# Tuning a nanobody against worm profilin-1

Target, profilin-1 from Caenorhabditis elegans: MSGWNAYIDTMTAAAPSIKRCAIVGAADGSVWARTEADNVFKASEEELKTFVALFNDVTQVPAKGADIEGVHYVVPRTEESLIFGKKENTGFFAVKTKSAVLIAVYEGPNEVAAQVRKAVESMQTYLNNAGY

Starting nanobody: QVQLQESGGGLVQPGGSLRLSCAASGFTFSTYDMYWVRQAPEKGLEWVSTISYSGSNTYYKDSVKGRFTVSRDNAKNTLYLQMNSLKPEDAAQYYCAKDYDILTGYFGEYDYRGQGTQVTVSS

Backbone model:
């Protein structure tokens, strides 16, 4: 069993309003780990390939939004290694590391969104420092 | 302005039970996920449990799973930790937190925590 599942467990425990999350390869969107069972992260290989490519130029993303799990999100904000998507009371944060993209889909108010962002960014820093 | 006040600790025999409370004020409690952490003498901070803002999702450190139950009453701005089947290794100062980083083991940049409440387990 790869150790990548432990990072999924850590993110969900750190931000319990995360509904689903995944760690995917930055180059091709291949799934390294994801939430499973009743909270399966259900994004197709083609959708993930398209999604991670957004990080090639994040400045273009607010104009067109982003799709994940078949859901279209408005992207009000991006940073060089972060995309924030919003739809009603749900949203996602996605961050890029050297080798991966971390995706967390959450539900809750803005205060919860801030906590989700902090958890995802903390994992981003951890993975970058570990060489990923 | 943000205040978290823990209570409910004490001395208990192995196998006993305690219920910790955390009274929150100075922020909209019902919109924040909350955490229980503990610190034994000369040890680092250790994550114990997490509960979502609505109370619908809970997570526990493996060593306390099945023995501890986290809950919240958003109408009373109070977080709880029911601790059953207590063991000597559970003895620690317990804190509730609004902002805690499980990965690093540190409180967040805005370290709003109380003085904690002491749990002592001895025969």
């Amino acid at each position: 069993m790869s150790g990548w599942n432990a990072y999924i467990d850590t993110m969900t425990a750190a931000a319990p309003s995360i509904k689903r999350c995944a760690i995917v390869g930055a180059a091709d969107g291949s799934v390294w780990a994801r939430t499973e069972a009743d909270n399966v992260f259900k994004a197709s290989e083609e959708e993930l390939k398209t999604f991670v490519a957004l990080f090639n130029d994040v400045t273009q993303v607010p104009a067109k939004g982003a799709d994940i799990e078949g859901v279209h999100y408005v992207v009000p904000r991006t940073e060089e290694s972060l995309i924030f998507g919003k739809k009603e009371n749900t949203g996602f944060f996605a961050v890029k590391t050297k080798s991966a993209v971390l995706i967390a889909v959450y539900e809750g108010p803005n205060e919860v969104a801030a906590q989700v962002r902090k958890a995802v960014e903390s994992m981003q820093t951890y993975l970058n420092n570990a060489g990923y | 302005q943000v205040q978290l006040q823990e209570s409910g600790g004490g001395l208990v025999q192995p196998g006993g039970s305690l219920r910790l409370s955390c009274a929150a004020s100075g922020f909209t409690f019902s919109t924040y996920d909350m955490y229980w952490v503990r610190q034994a003498p000369e040890k680092g901070l250790e994550w114990v449990s997490t509960i979502s803002y609505s109370g619908s999702n809970t997570y526990y450190k493996d060593s306390v799973k099945g023995r501890f139950t986290v809950s919240r009453d958003n109408a009373k701005n109070t977080l709880y930790l029911q601790m059953n089947s207590l063991k000597p290794e559970d003895a620690a100062q317990y804190y509730c937190a609004k902002d805690y980083d499980i990965l690093t083991g540190y409180f967040g940049e805005y370290d709003y925590r109380g003085q904690g409440t002491q749990v002592t387990v001895s025969s």

The nanobody's CDR1 and CDR2 loops gather around target Ala13, Ala14, Pro16 and Ser17. CDR1 also reaches target Glu111 and Gln115, while CDR3 follows that helix past Lys118 and Ser122 to Tyr126.

All structures and effects here are computed, with no experimental confirmation. Each variant is compared with the parent sequence, the best design so far, and mutations always refer to the nanobody.

## 1. Positions 106 and 110

Q: What do Tyr106 to Lys and Tyr110 to Phe do?

A: Computed binding probably goes down. Neither CDR3 tyrosine has a steady target contact, and the variant cannot be placed reliably, so the cause is unclear. Both mutations are dropped.

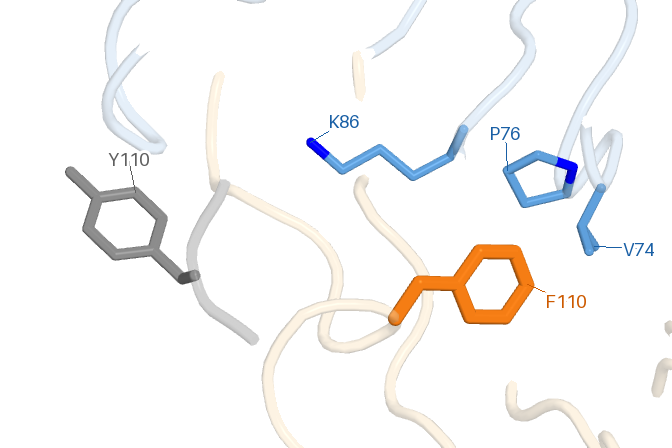
Tyr110 to Phe in overlay (old side chain gray, new orange), with target Val74, Pro76 and Lys86 in blue. In every panel, a dashed line is a polar contact in that particular model; only those that persist from model to model count as bonds in the text.

## 2. Position 32

Q: How does Tyr32 to Ser fare in CDR1?

A: It is predicted to bind far more weakly, so Tyr32 stays. The ring rests against target Glu111 and Gln115, whereas the serine variant has no dependable pose. Serine is probably too short to supply that packing.

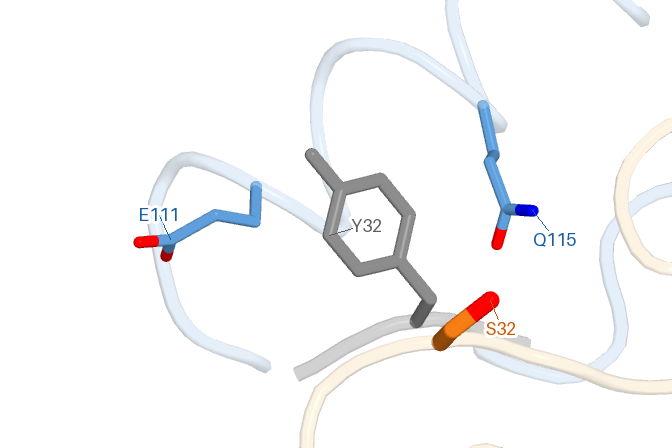
Tyr32 to Ser, with target Glu111 and Gln115.

## 3. Positions 107 and 110

Q: What about Phe107 to Tyr with Tyr110 to Phe?

A: The pair probably underperforms in silico and is set aside. One CDR3 ring gains a hydroxyl and another loses one. Neither engages the target steadily beforehand, and the new pose is uncertain, so contacts offer no explanation.

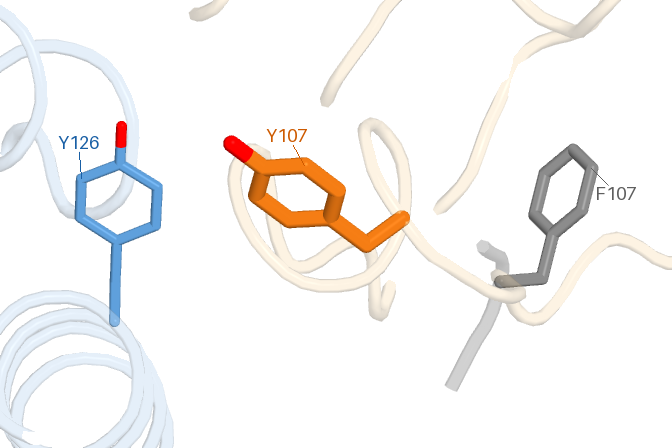
Phe107 to Tyr in overlay, with target Tyr126.

## 4. Positions 58 and 110

Q: And Thr58 to Lys with Tyr110 to Phe?

A: This variant is predicted to bind more tightly and becomes the parent sequence. Neither position, in CDR2 and CDR3 respectively, holds a target contact before or after. The gain is unexplained and cannot be assigned to either mutation.

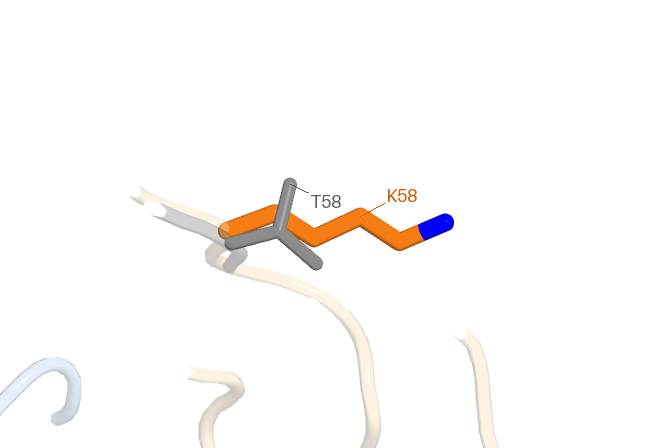
Thr58 to Lys, with no target residue close enough to draw.

## 5. Positions 58 and 106

Q: What follows from Lys58 to Thr and Tyr106 to Pro?

A: Computed binding falls sharply, and the parent sequence stands. Neither original residue touches the target consistently, and no reliable pose emerges afterward. Proline restricts the backbone and may distort CDR3, though its effect is not isolated.

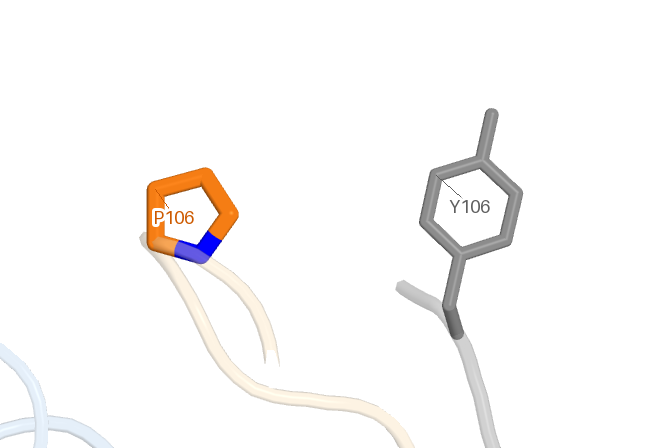
Tyr106 to Pro in overlay, with no target residue close enough to draw.

## 6. Positions 58 and 101

Q: What if Lys58 to Thr accompanies Asp101 to Leu?

A: The combination is predicted to be very damaging and is discarded. Asp101 in CDR3 hydrogen-bonds to target Ser122, which a leucine side chain cannot do. That loss is a plausible cause, although the variant's pose is too uncertain to inspect.

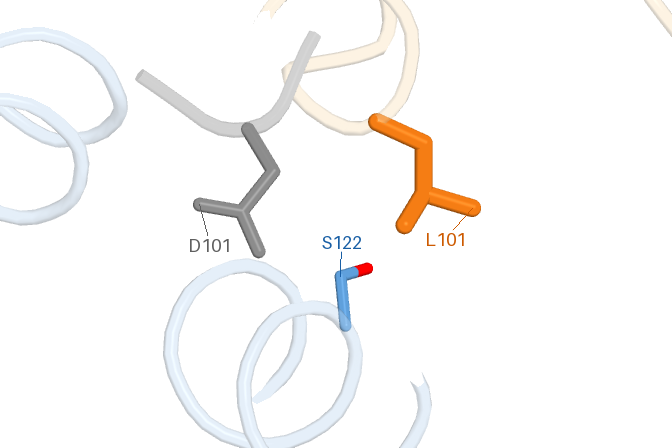
Asp101 to Leu in overlay, with target Ser122.

## 7. Positions 54 and 58

Q: How does CDR2 respond to Ser54 to Thr and Lys58 to Thr?

A: The variant slightly underperforms in silico and is not kept. Neither position has a lasting target contact in either form. The small drop suggests that losing Lys58 is not the main problem in variants 5 and 6.

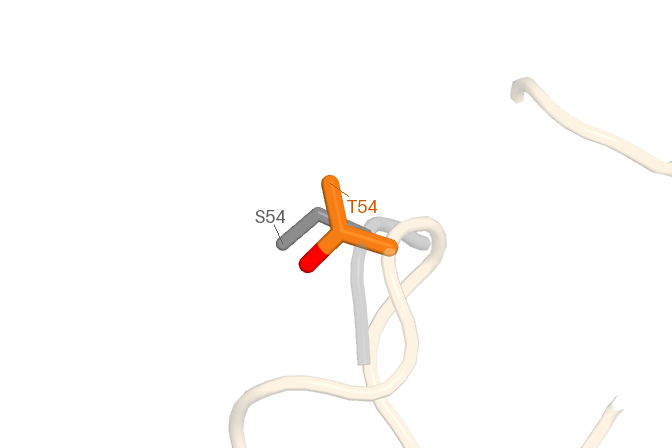
Ser54 to Thr, with no target residue close enough to draw.

## 8. Positions 58, 105 and 106

Q: What comes of Lys58 to Thr, Gly105 to Glu and Tyr106 to Ser?

A: Computed binding goes up, and all three enter the parent sequence, which retains Phe110. None of these positions contacts the target steadily, before or after. An indirect effect on CDR3 shape or overall charge is possible.

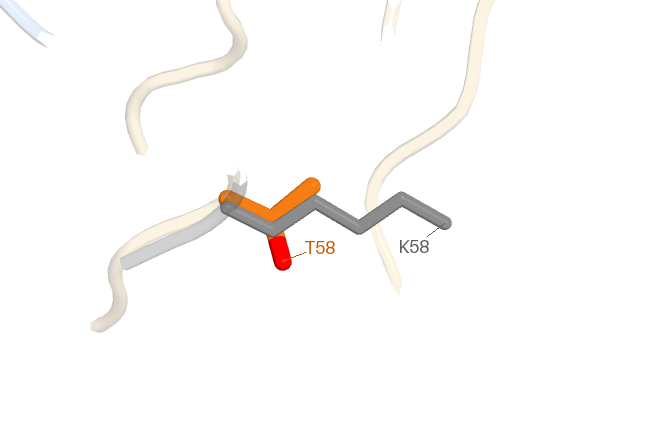
Lys58 to Thr, with no target residue close enough to draw.

## 9. Positions 59 and 105

Q: How do Tyr59 to Trp and Glu105 to Gly perform?

A: They are expected to hurt badly, and neither is adopted. Tyr59 in CDR2 lies against target Thr12, Ala13 and Pro16, while Glu105 has no regular partner. The variant lacks a trustworthy pose, perhaps because the larger ring fits that patch poorly.

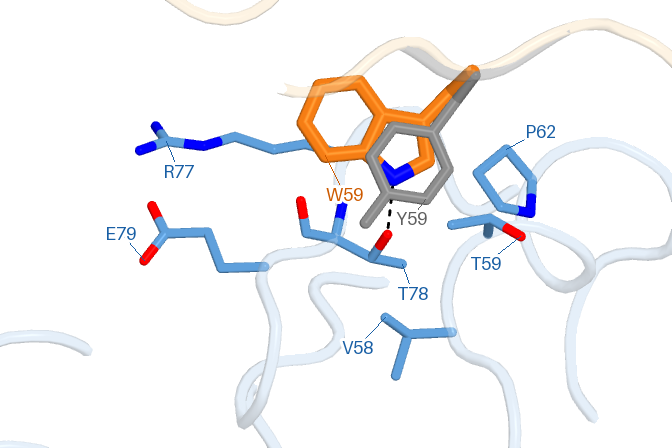
Tyr59 to Trp in overlay, with target residues including Val58, Pro62 and Arg77.

## 10. Positions 56 and 99

Q: What happens with Ser56 to Asp and Asp99 to Trp?

A: The variant is predicted to bind far more tightly and is the new parent sequence. In CDR3, Asp99 forms a salt bridge with target Lys118, whereas Trp99 packs against target Gln115, Lys118 and Ala119. Nanobody Asp33 stops packing against Gln115, and position 56 in CDR2 has no steady contact either way.

A broad ring covering the helix's nonpolar atoms may be worth more than the charge pair, though the two mutations are not separated.

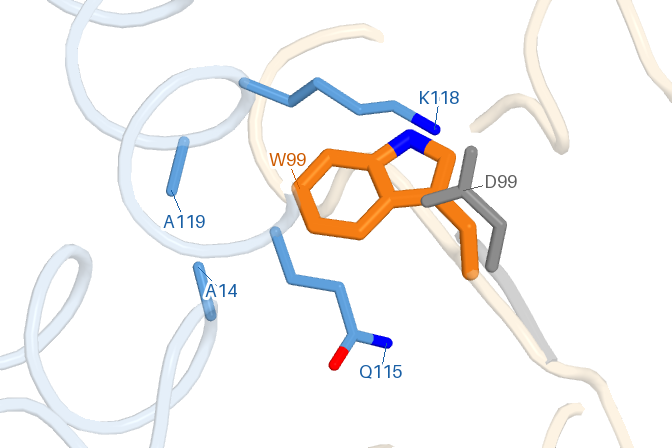
Asp99 to Trp, with target Ala14, Gln115, Lys118 and Ala119.

## 11. Positions 33, 59 and 98

Q: What is the effect of Asp33 to Ser, Tyr59 to Arg and Lys98 to His?

A: Computed binding drops steeply, so the parent sequence stays. In CDR1, Ser33 lacks the aspartate's hydrogen bonds to target Ser17. Arg59 gains hydrogen bonds to target Asp9 and Thr12 but leaves Pro16, and His98 preserves its backbone bond to target Gln115.

Nanobody Tyr32 and Tyr53 also lose their packing on Gln115 and Ser17, respectively. The gains, including a salt bridge from Asp56 to target Lys19, apparently cannot compensate.

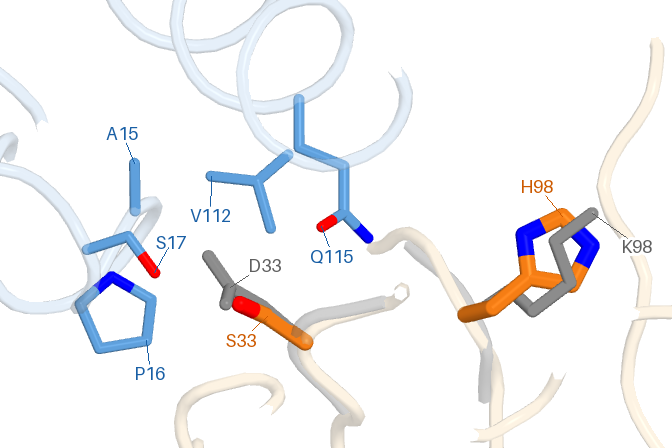
Asp33 to Ser and Lys98 to His, with target residues including Pro16, Ser17 and Gln115.

## 12. Position 33

Q: What does Asp33 to Asn do alone?

A: It is predicted to bind more weakly, and Asp33 is retained. Asparagine still hydrogen-bonds to the side chain of target Ser17 and adds contacts with Gln115, but loses the bond to Ser17's backbone. Nanobody Tyr32, Tyr53 and Asn57 lose contacts too. Aspartate, whose side-chain oxygens both accept hydrogen bonds, seems better matched to this target loop.

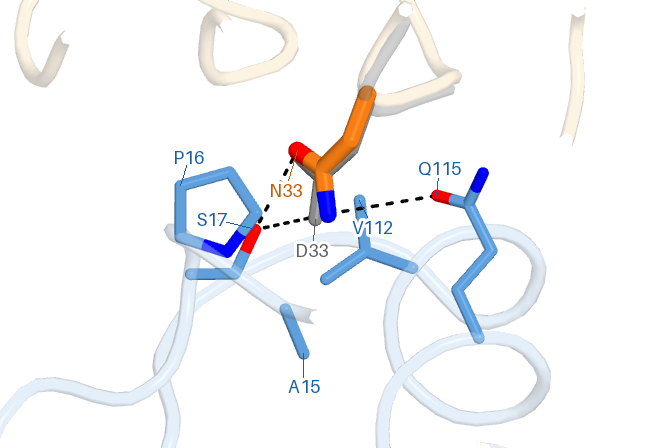
Asp33 to Asn, with target residues including Pro16, Ser17 and Gln115.

## 13. Positions 56, 99 and 105

Q: Where do Asp56 to Ser, Trp99 to Asp and Glu105 to Asp lead?

A: The variant greatly underperforms in silico and is dropped. The salt bridge to target Lys118 returns at the expense of tryptophan's packing. Positions 56 and 105 have no steady contacts in either design, which points toward position 99.

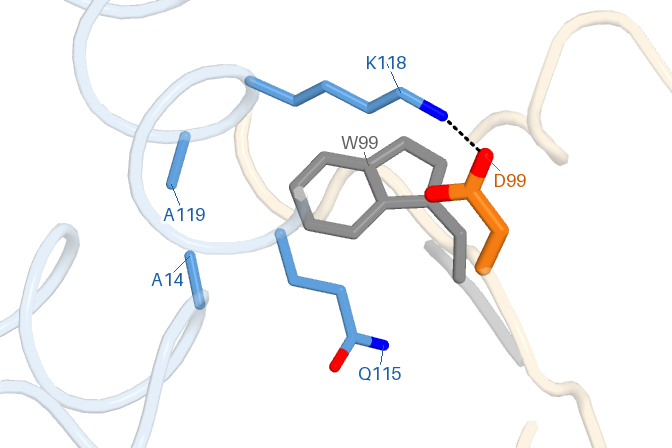
Trp99 to Asp, with target Ala14, Gln115, Lys118 and Ala119.

## 14. Positions 56, 99 and 105 again

Q: How about Asp56 to Ser, Trp99 to Gln and Glu105 to Gly?

A: This set is predicted to be highly damaging, leaving the parent sequence unchanged. Gln99 keeps no stable hold on the helix that tryptophan covers, and the other two positions remain unengaged. A flexible polar side chain appears a poor substitute for the ring.

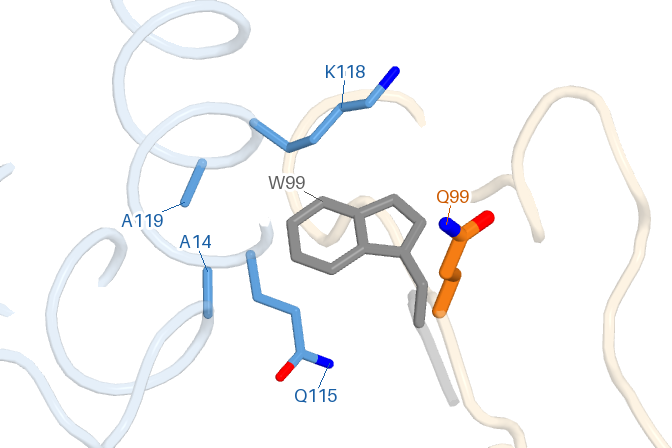
Trp99 to Gln, with target Ala14, Gln115, Lys118 and Ala119.

## 15. Positions 56, 105 and 106

Q: What results from Asp56 to Ser, Glu105 to Gly and Ser106 to Tyr?

A: Computed binding goes down, and none is kept. These positions lack steady contacts beforehand, and afterward Ser56 merely grazes target Lys19, which explains little. With Trp99 present, the loss is smaller than in variants 13 and 14, consistent with that ring mattering.

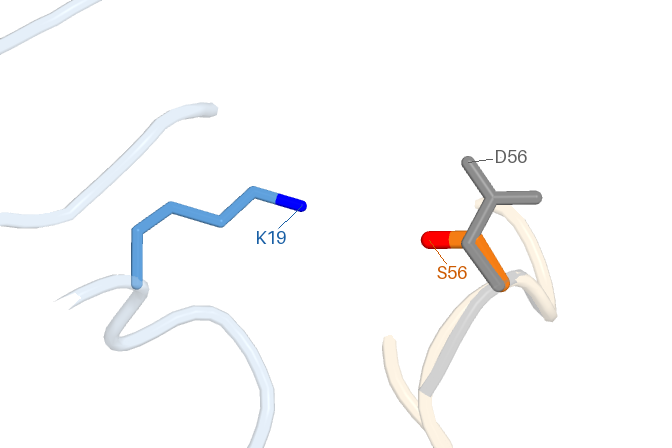
Asp56 to Ser, with target Lys19.

## What this target wants

The best design overall is variant 10: QVQLQESGGGLVQPGGSLRLSCAASGFTFSTYDMYWVRQAPEKGLEWVSTISYSGDNTYYKDSVKGRFTVSRDNAKNTLYLQMNSLKPEDAAQYYCAKWYDILTESFGEFDYRGQGTQVTVSS

It carries Ser56 to Asp, Asp99 to Trp, Gly105 to Glu, Tyr106 to Ser and Tyr110 to Phe. Its interface is confidently modelled, and it is predicted to bind far more tightly than the start.

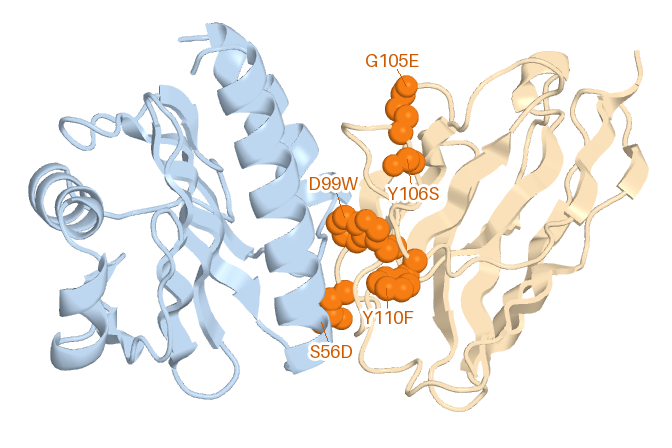
The final complex, with the target pale blue, the nanobody pale orange and changed side chains as orange spheres.

The predictions favor aromatic packing: nanobody Trp99 against target Gln115, Lys118 and Ala119, Tyr32 against target Glu111 and Gln115, and Tyr59 against target Thr12, Ala13 and Pro16. They also favor short hydrogen-bond acceptors, with Asp33 facing target Ser17 and Asp101 facing target Ser122. Of these, only positions 32 and 33 are tested alone.

The predictions argue against shrinking Tyr32, replacing Asp33 with a neutral residue or swapping Trp99 for a smaller polar one. More tentatively, they disfavor Trp or Arg at 59, Leu at 101 and Pro at 106. Nanobody Asp56, Glu105 and Ser106 are favored as a group, for reasons the contacts do not reveal.